Interviewer: The target is the CXXX repeat peptide modification system protein from Bacillota: MSNEKVGIVSEQEKDEILNLYERKTALQELFSSLPCLNNDIAEIELIYEKIVADLGKTTVKLEHWWSEKARKYTWKSSANGSWKIDFNTNEIFLIKVE

The starting binder is an antibody Fv: VH: EVQLVESGGGLVQPKGSLKLSCAASGFTFSDSLMNWVRQAPGKGLEWVARISSKSNNYVTYYADSVKDRFTISRDDSQSMLYLQMNNLKTEDTAMYYCVRGSMLYWGQGTSVTVSS VL: DIQMTQSPASLSASVGETVTITCRASGNIDDEVAWFQQKQGKSPQLLVYNADILIDGVPSRFSGSGSGTQYSLKINSLQPEDFGSYYCQHYYRQLWTFGGGTKLEIK

Folding the sequences together gives this model.
Amino acid sequence: MSNEKVGIVSEQEKDEILNLYERKTALQELFSSLPCLNNDIAEIELIYEKIVADLGKTTVKLEHWWSEKARKYTWKSSANGSWKIDFNTNEIFLIKVE
Amino acid sequence: EVQLVESGGGLVQPKGSLKLSCAASGFTFSDSLMNWVRQAPGKGLEWVARISSKSNNYVTYYADSVKDRFTISRDDSQSMLYLQMNNLKTEDTAMYYCVRGSMLYWGQGTSVTVSS
Amino acid sequence: DIQMTQSPASLSASVGETVTITCRASGNIDDEVAWFQQKQGKSPQLLVYNADILIDGVPSRFSGSGSGTQYSLKINSLQPEDFGSYYCQHYYRQLWTFGGGTKLEIK
């Protein structure tokens, strides 16, 4: 695997995507912590539906952020690579699998 | 089952220092966003600090009231969360809680009293 | 910073009554609101997530509602175990801010 710096984002842009990752983590944590109840399937389904909908919206916002910033900054790309951010430095890295 | 156990509280004089600990179990600690929340006697809840997960590079944030005096840290190999408190003031007197990012799980708290 | 103004600060009610506690945010928080119950000497317990998601195991007489800047926790048919303190909280952009609390006492 190789690791090349290809860009940097603003502090505000970093906070936007970090907040989305942290929201996703909290929702996944909440989802995995709910017990399965046999007595009221409709109530259980409603709770899960709301959490799954929020996870879906959060995932779409994450994908949109990556797409929008890649277009804005024209980061170097690779067919066998993906971008990763360092949240302490705001740097964008291209990670390639060899 | 998830457990969070705080320790390290006590009586300390103003301008003193104290380090709080939170032992975590029952979940993959390195995947979790962790927080400290405090509650002064007879008062409401106040967020103090947070530290992001390993995958989010351990980014830290602090309430303005504690910035530059408190340091949040973690040791994922031991599943421990820490709060180093320096230059303590009487208004830092509170019960301190360790809290996961989902807000479902709170520790029982550790009491800090800052008094002459 | 987005503030949470919780009201009332204290409330007296009888068993069987219905009560409503409100929180107003000073700015848009995208429904990222939680509600907590705290019994004396105990840690807070999460009741509601994301404004209206009732946590599993919380009695159905509790409900959360609201949008924009105005949010409410409603407790129908109060039971003896419901007395204690209640807090709203926003976690918008992972910045946690609590309301001032409501002490719910038996009349």
């Amino acid at each position: 695997m190789s690791n090349e710096k290809v860009g940097i984002v603003s502090e505000q842009e970093k906070d936007e995507i970090l907040n989305l990752y942290e929201r996703k983590t909290a929702l996944q944590e909440l989802f995995s912590s709910l017990p399965c109840l046999n007595n009221d399937i409709a109530e259980i389904e409603l709770i899960y539906e709301k959490i799954v909908a929020d996870l879906g919206k959060t995932t779409v916002k994450l994908e949109h952020w990556w797409s929008e910033k890649a277009r804005k900054y024209t980061w170097k790309s690779s067919a066998n690579g993906s971008w990763k951010i360092d949240f302490n430095t705001n740097e964008i890295f291209l990670i390639k699998v060899e | 089952e998830v457990q969070l156990v705080e320790s390290g509280g006590g009586l300390v004089q103003p301008k003193g220092s104290l380090k709080l600990s939170c032992a975590a179990s029952g979940f993959t600690f390195s995947d979790s966003l962790m927080n400290w929340v405090r509650q002064a006697p007879g008062k409401g809840l106040e967020w103090v600090a947070r530290i992001s997960s390993k995958s989010n590079n351990y980014v830290t944030y602090y309430a303005d009231s504690v910035k530059d005096r408190f340091t949040i840290s973690r040791d994922d190999s031991q599943s421990m969360l820490y709060l180093q408190m320096n230059n303590l003031k009487t208004e830092d007197t509170a019960m301190y809680y360790c809290v996961r990012g989902s807000m479902l799980y709170w520790g029982q708290g550790t009491s800090v009293t800052v008094s002459s | 910073d987005i503030q949470m103004t919780q009201s009332p600060a204290s409330l007296s009610a009888s068993v069987g009554e219905t009560v409503t506690i409100t929180c107003r945010a000073s700015g848009n928080i995208d429904d990222e609101v939680a509600w907590f119950q705290q019994k004396q000497g105990k840690s807070p317990q999460l009741l509601v997530y994301n404004a209206d998601i009732l946590i599993d195991g919380v009695p159905s007489r509790f409900s959360g509602s609201g949008s924009g800047t105005q949010y409410s926790l409603k407790i129908n048919s109060l039971q003896p175990e419901d007395f204690g303190s209640y807090y709203c909280q926003h976690y918008y952009r992972q910045l946690w801010t609590f309301g001032g609390g409501t002490k719910l006492e038996i009349k």

Where do they meet?

Designer: Mostly along the target's helices, where charged Glu22, Arg23 and Glu29 lie among leucines, and at a loop bearing Phe87. HC and LC mark the binder's heavy and light chains, each numbered sequentially. Every structure and binding outcome here is computed, not measured.

Interviewer: Is binding impaired by LC Glu32Asp?

Designer: Not at all; it's predicted to be enhanced. The shorter acid keeps the salt bridge to target Arg23 but stops resting against it, while HC Ser102 gains contact with target Leu30. Perhaps the shorter reach lets the interface settle better. This becomes the parent sequence, the base for further edits.

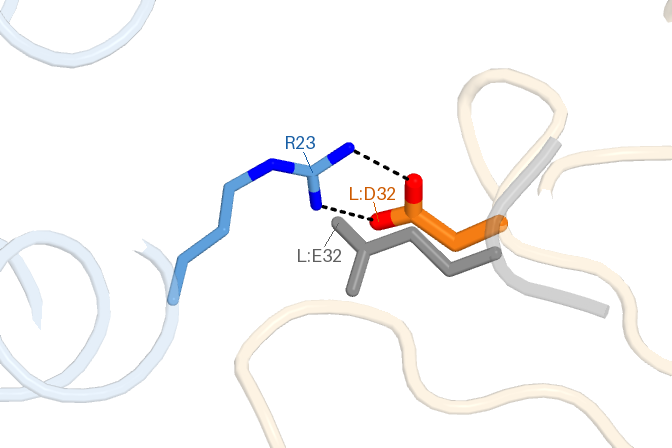
LC Glu32Asp beside target Arg23, with the old side chain gray, the new one orange and target residues blue. Each close-up shows one of several predicted models, with close polar atoms joined by dashes; a bond that most other predictions lack is treated as absent in the text.

Interviewer: Tell me whether LC Asp56Pro leaves binding better or worse than the parent sequence.

Designer: Better, in the model. Aspartate touches target Leu37 but sits near like-charged Glu43. Proline nestles against Leu34, Glu43, Ile44 and Ile47, plausibly suiting this largely nonpolar patch. The edit carries forward.

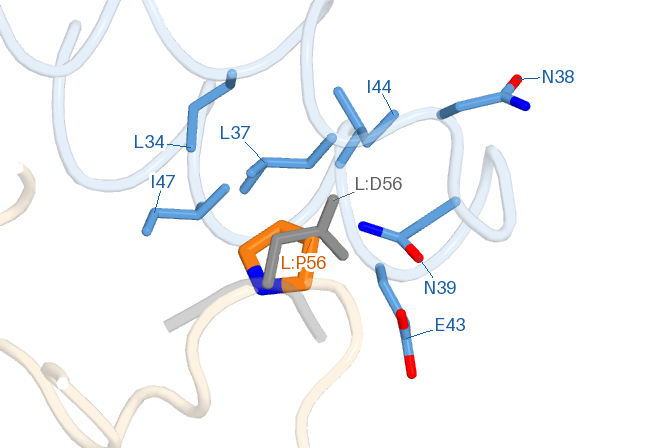
LC Asp56Pro with target Leu34, Leu37, Glu43, Ile44 and Ile47.

Interviewer: Is the LC Ile55Leu mutant a weaker or stronger partner?

Designer: Apparently neither, as computed. Leucine firms up a glancing contact with target Ile47, but LC Pro56 loses touch with target Glu43, possibly offsetting that. The parent sequence stays.

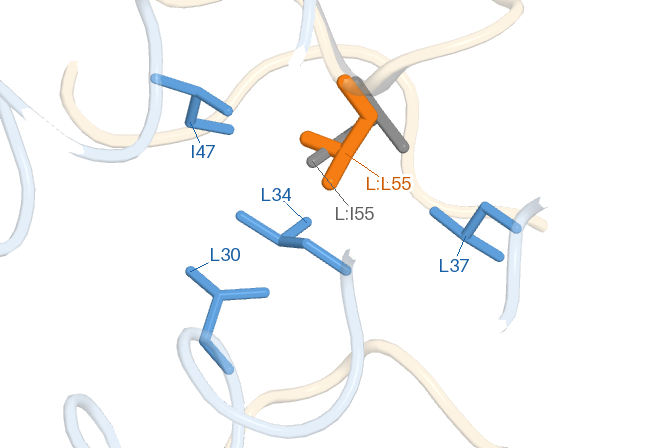
LC Ile55Leu with target Leu30, Leu34, Leu37 and Ile47.

Interviewer: Does the LC Arg93Gly mutant lose affinity?

Designer: No, predicted affinity is preserved. Either residue only grazes target Asn19, so there seems little to lose here. The edit isn't kept.

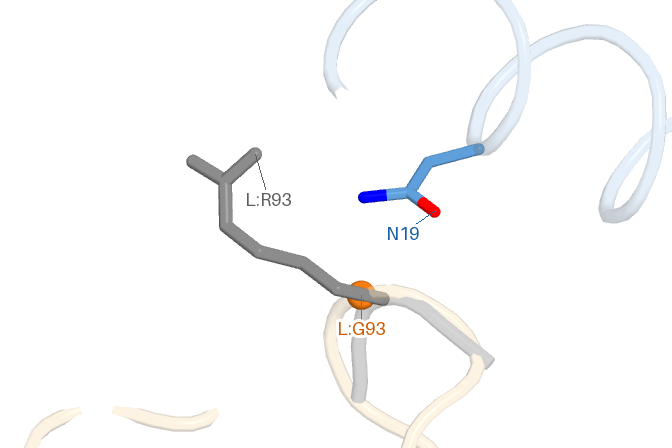
LC Arg93Gly beside target Asn19.

Interviewer: Is HC Leu33Trp + LC Gln94Pro an upgrade?

Designer: No, more of a sidegrade in predicted binding. Tryptophan extends leucine's contact with target Glu22 to Leu18 and Thr25, while proline largely gives up glutamine's packing against Glu22 and Arg23. The effects may cancel, and neither edit is retained.

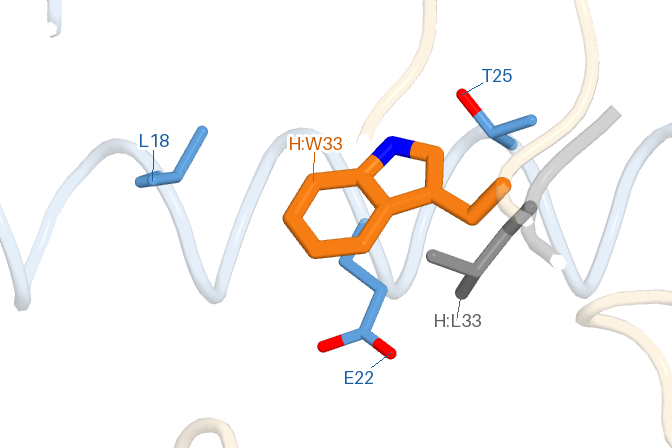
HC Leu33Trp with target Leu18, Glu22 and Thr25.

Interviewer: Would HC Leu104Val + LC Asp32Glu strengthen the grip?

Designer: No, it weakens the modelled grip. Valine touches target Leu37 instead of Leu30, and glutamate again lies against Arg23, keeping the salt bridge. Undoing the earlier gain probably contributes, but valine's share is unknown. Both are dropped.

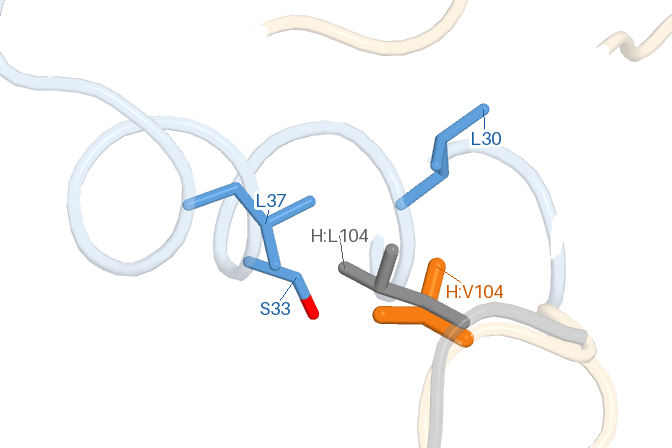
HC Leu104Val with target Leu30, Ser33 and Leu37.

Interviewer: Is binding impaired by LC Pro56Asp + LC Leu95Ala?

Designer: Not at all; predicted binding is enhanced, and this becomes the parent sequence. Aspartate leaves target Glu43 and Ile44, lies against Leu34, Leu37 and Ile47, and hydrogen-bonds to Asn39. Neither residue at LC 95 makes lasting contact with the target. Yet only Ala95 separates this mutant from the earlier parent sequence with LC Asp32 and Asp56, suggesting an indirect benefit. Elsewhere, HC Ser32 gains a hydrogen bond to target Glu29.

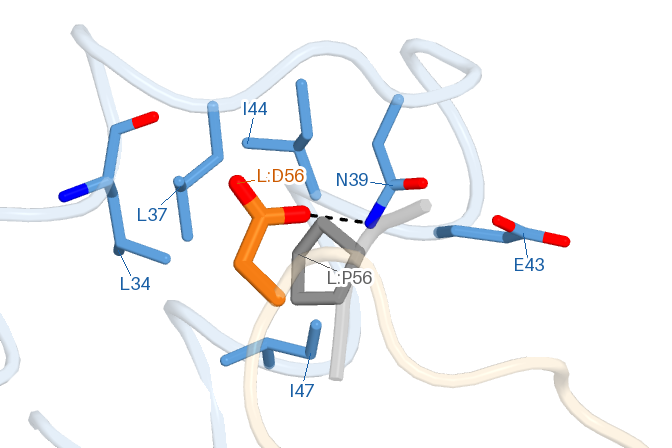
LC Pro56Asp with target Leu34, Leu37, Asn39, Glu43 and Ile47.

Interviewer: Tell me whether HC Arg100Tyr + LC Tyr91Thr leaves binding better or worse.

Designer: Neither; computed binding looks about equal. Tyrosine loses arginine's salt bridge to target Glu29 but still leans on that residue, so the charge pair may be dispensable. LC 91 merely brushes target Asn19 either way. The parent sequence stands.

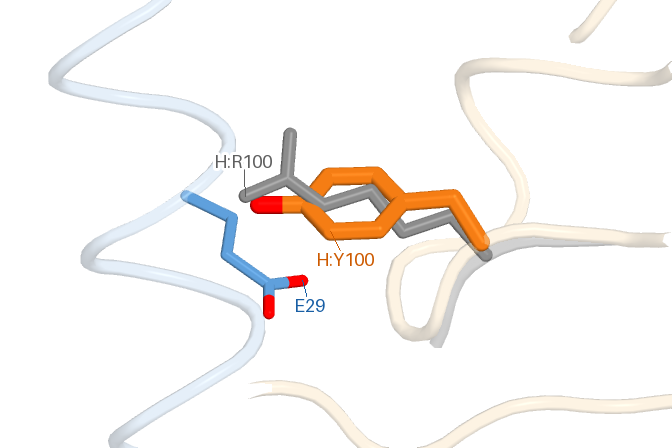
HC Arg100Tyr beside target Glu29.

Interviewer: Is the HC Arg100Glu mutant a weaker or stronger partner?

Designer: Far weaker, it appears from the prediction, so arginine stays. The complex can't be placed reliably, leaving the new contacts unknown. Since tyrosine seems tolerated, repulsion from target Glu29 is a likelier cause than the missing salt bridge alone.

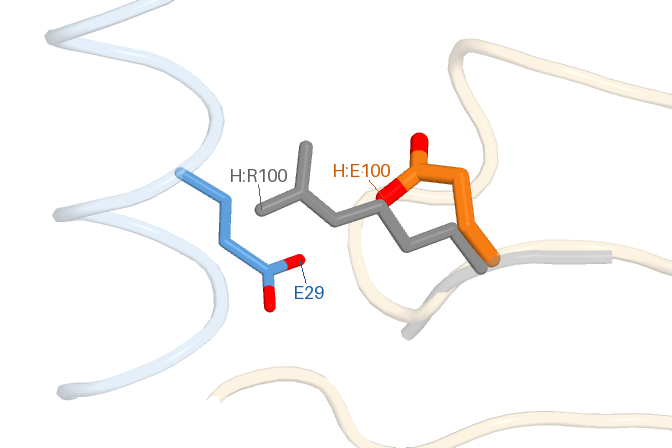
HC Arg100Glu beside target Glu29.

Interviewer: Does the HC Gly101Ser mutant lose affinity?

Designer: Yes, predicted affinity drops. Glycine hardly reaches target Glu29, whereas serine hydrogen-bonds to it and touches Ala26. Those gains don't explain the loss; the loop may need glycine's backbone freedom. Glycine remains.

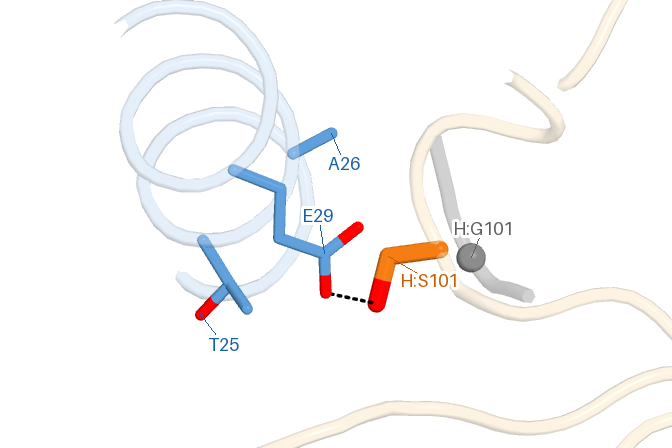
HC Gly101Ser with target Thr25, Ala26 and Glu29.

Interviewer: Is HC Asn57Asp + LC Arg93Gly an upgrade?

Designer: No, the model calls it a sidegrade. Aspartate keeps asparagine's contacts with target Phe87 and Asn88, despite nearby acidic Asp86. LC Arg93 now lies along target Asp15, Glu16 and Asn19, and glycine surrenders nearly all of that. A new hydrogen bond from LC Gln94 to target Glu11 might compensate. Neither edit is adopted.

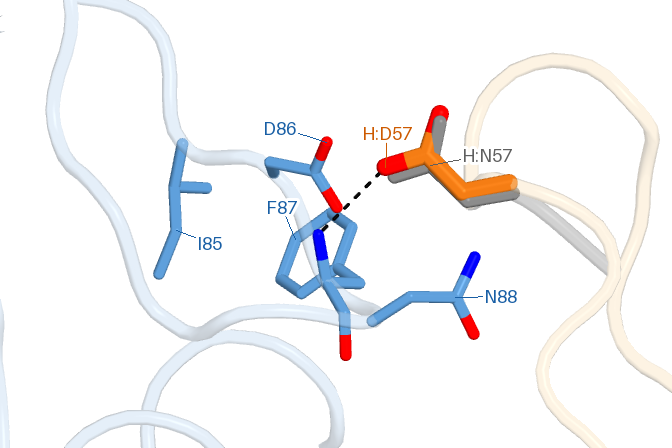
HC Asn57Asp with target Asp86, Phe87 and Asn88.

Interviewer: Would LC Tyr92Lys strengthen the grip?

Designer: No, it's expected to weaken the grip greatly. Tyrosine only skims target Asn19. Lysine makes a backbone hydrogen bond there, but LC Asp32 loses its own bond to Asn19, and LC Asp30 its backbone bond to target Arg23. Disturbing that network may be the cost, so tyrosine stays.

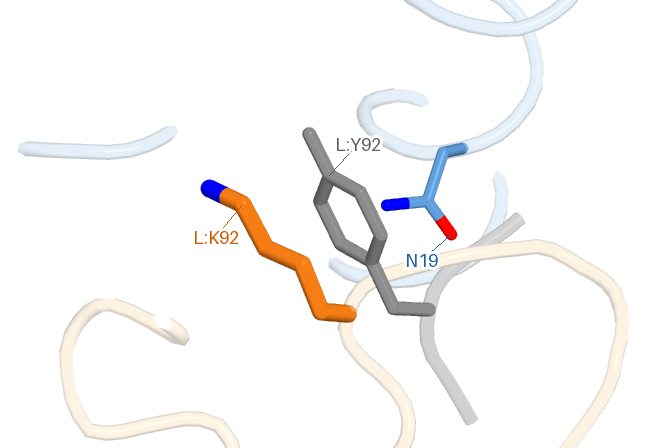
LC Tyr92Lys beside target Asn19.

Interviewer: Is binding impaired by HC Asn57Phe?

Designer: Yes, impaired in the prediction. The ring rests on target Asp86 and Phe87 but cannot make asparagine's hydrogen bond to the Phe87 backbone. The tolerated aspartate keeps that bond, suggesting it matters more than bulk. The edit is discarded.

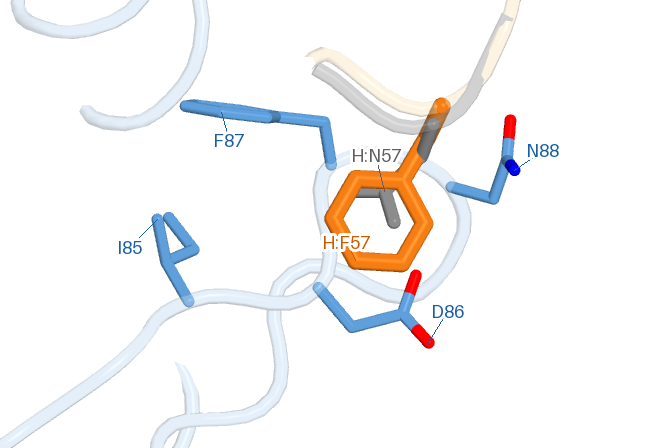
HC Asn57Phe with target Asp86, Phe87 and Asn88.

Interviewer: Tell me whether HC Ser102Ala leaves binding better or worse.

Designer: Neither; modelled binding looks about equal. Alanine loses the hydroxyl's hydrogen bond to target Glu29 but keeps the backbone bond and the fit against Ala26, Glu29 and Leu30. The hydroxyl seems optional, though the parent sequence retains it.

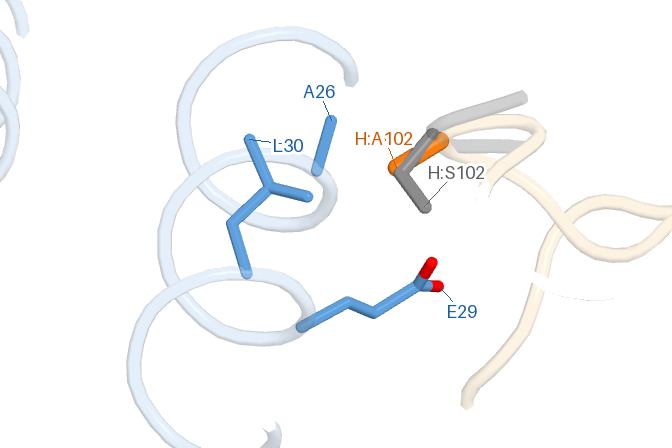
HC Ser102Ala with target Ala26, Glu29 and Leu30.

Interviewer: Is the HC Tyr105Pro + LC Asp30Thr mutant a weaker or stronger partner?

Designer: Weaker, the prediction suggests. Proline loses tyrosine's faint contact with target Ser33 and may strain the loop. Threonine forfeits aspartate's salt bridge to target Lys61 and backbone hydrogen bond to Arg23. Either could be responsible, and neither is kept.

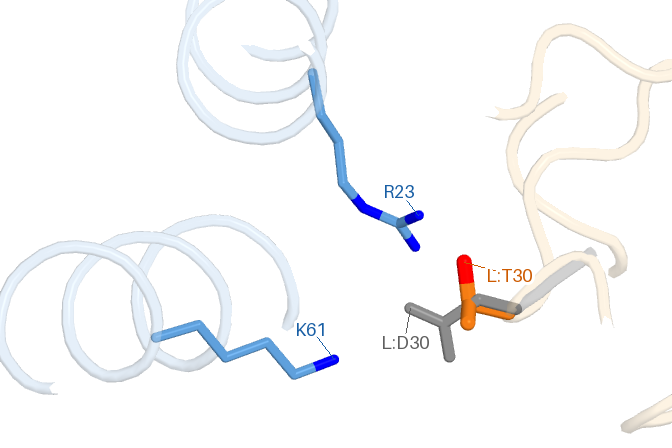
LC Asp30Thr with target Arg23 and Lys61.

Interviewer: Which design comes out best?

Designer: The one carrying LC Glu32Asp + LC Leu95Ala, with LC 56 back at aspartate. Its interface is confidently modelled, and it is predicted to bind far better than the start: VH: EVQLVESGGGLVQPKGSLKLSCAASGFTFSDSLMNWVRQAPGKGLEWVARISSKSNNYVTYYADSVKDRFTISRDDSQSMLYLQMNNLKTEDTAMYYCVRGSMLYWGQGTSVTVSS VL: DIQMTQSPASLSASVGETVTITCRASGNIDDDVAWFQQKQGKSPQLLVYNADILIDGVPSRFSGSGSGTQYSLKINSLQPEDFGSYYCQHYYRQAWTFGGGTKLEIK

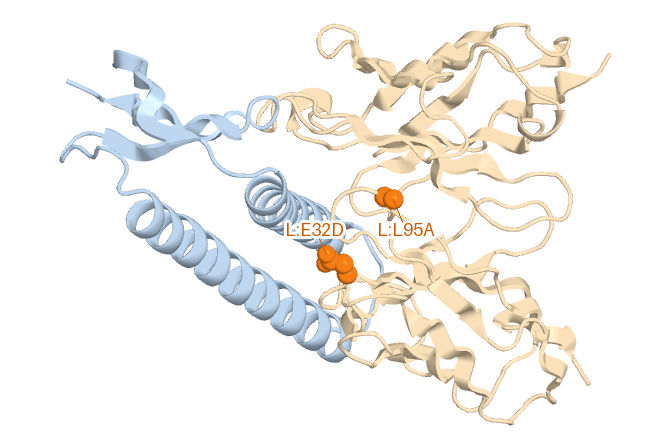
The whole final complex, with the target pale blue, the binder pale orange and side chains that differ from the start as orange spheres.

Interviewer: What does this target want from a binder?

Designer: The predictions favor a short acid at LC 32 for target Arg23 and Asn19, and a small alanine at LC 95, off the contact surface. LC 56 can meet the target's Leu34 and Ile47 patch as proline or aspartate, depending on context. HC 57 appears to need a hydrogen-bonding side chain for the target's Phe87 backbone. Around target Glu29, they favor arginine or possibly tyrosine at HC 100, glycine at HC 101 and a small residue at HC 102. The best design also pairs HC Arg50 with target Glu22, LC Asp30 with Lys61, and HC Leu104 with Leu30.

They argue most against glutamate at HC 100 and lysine at LC 92, and also against phenylalanine at HC 57 and serine at HC 101. Extra contacts alone don't reliably improve predicted binding.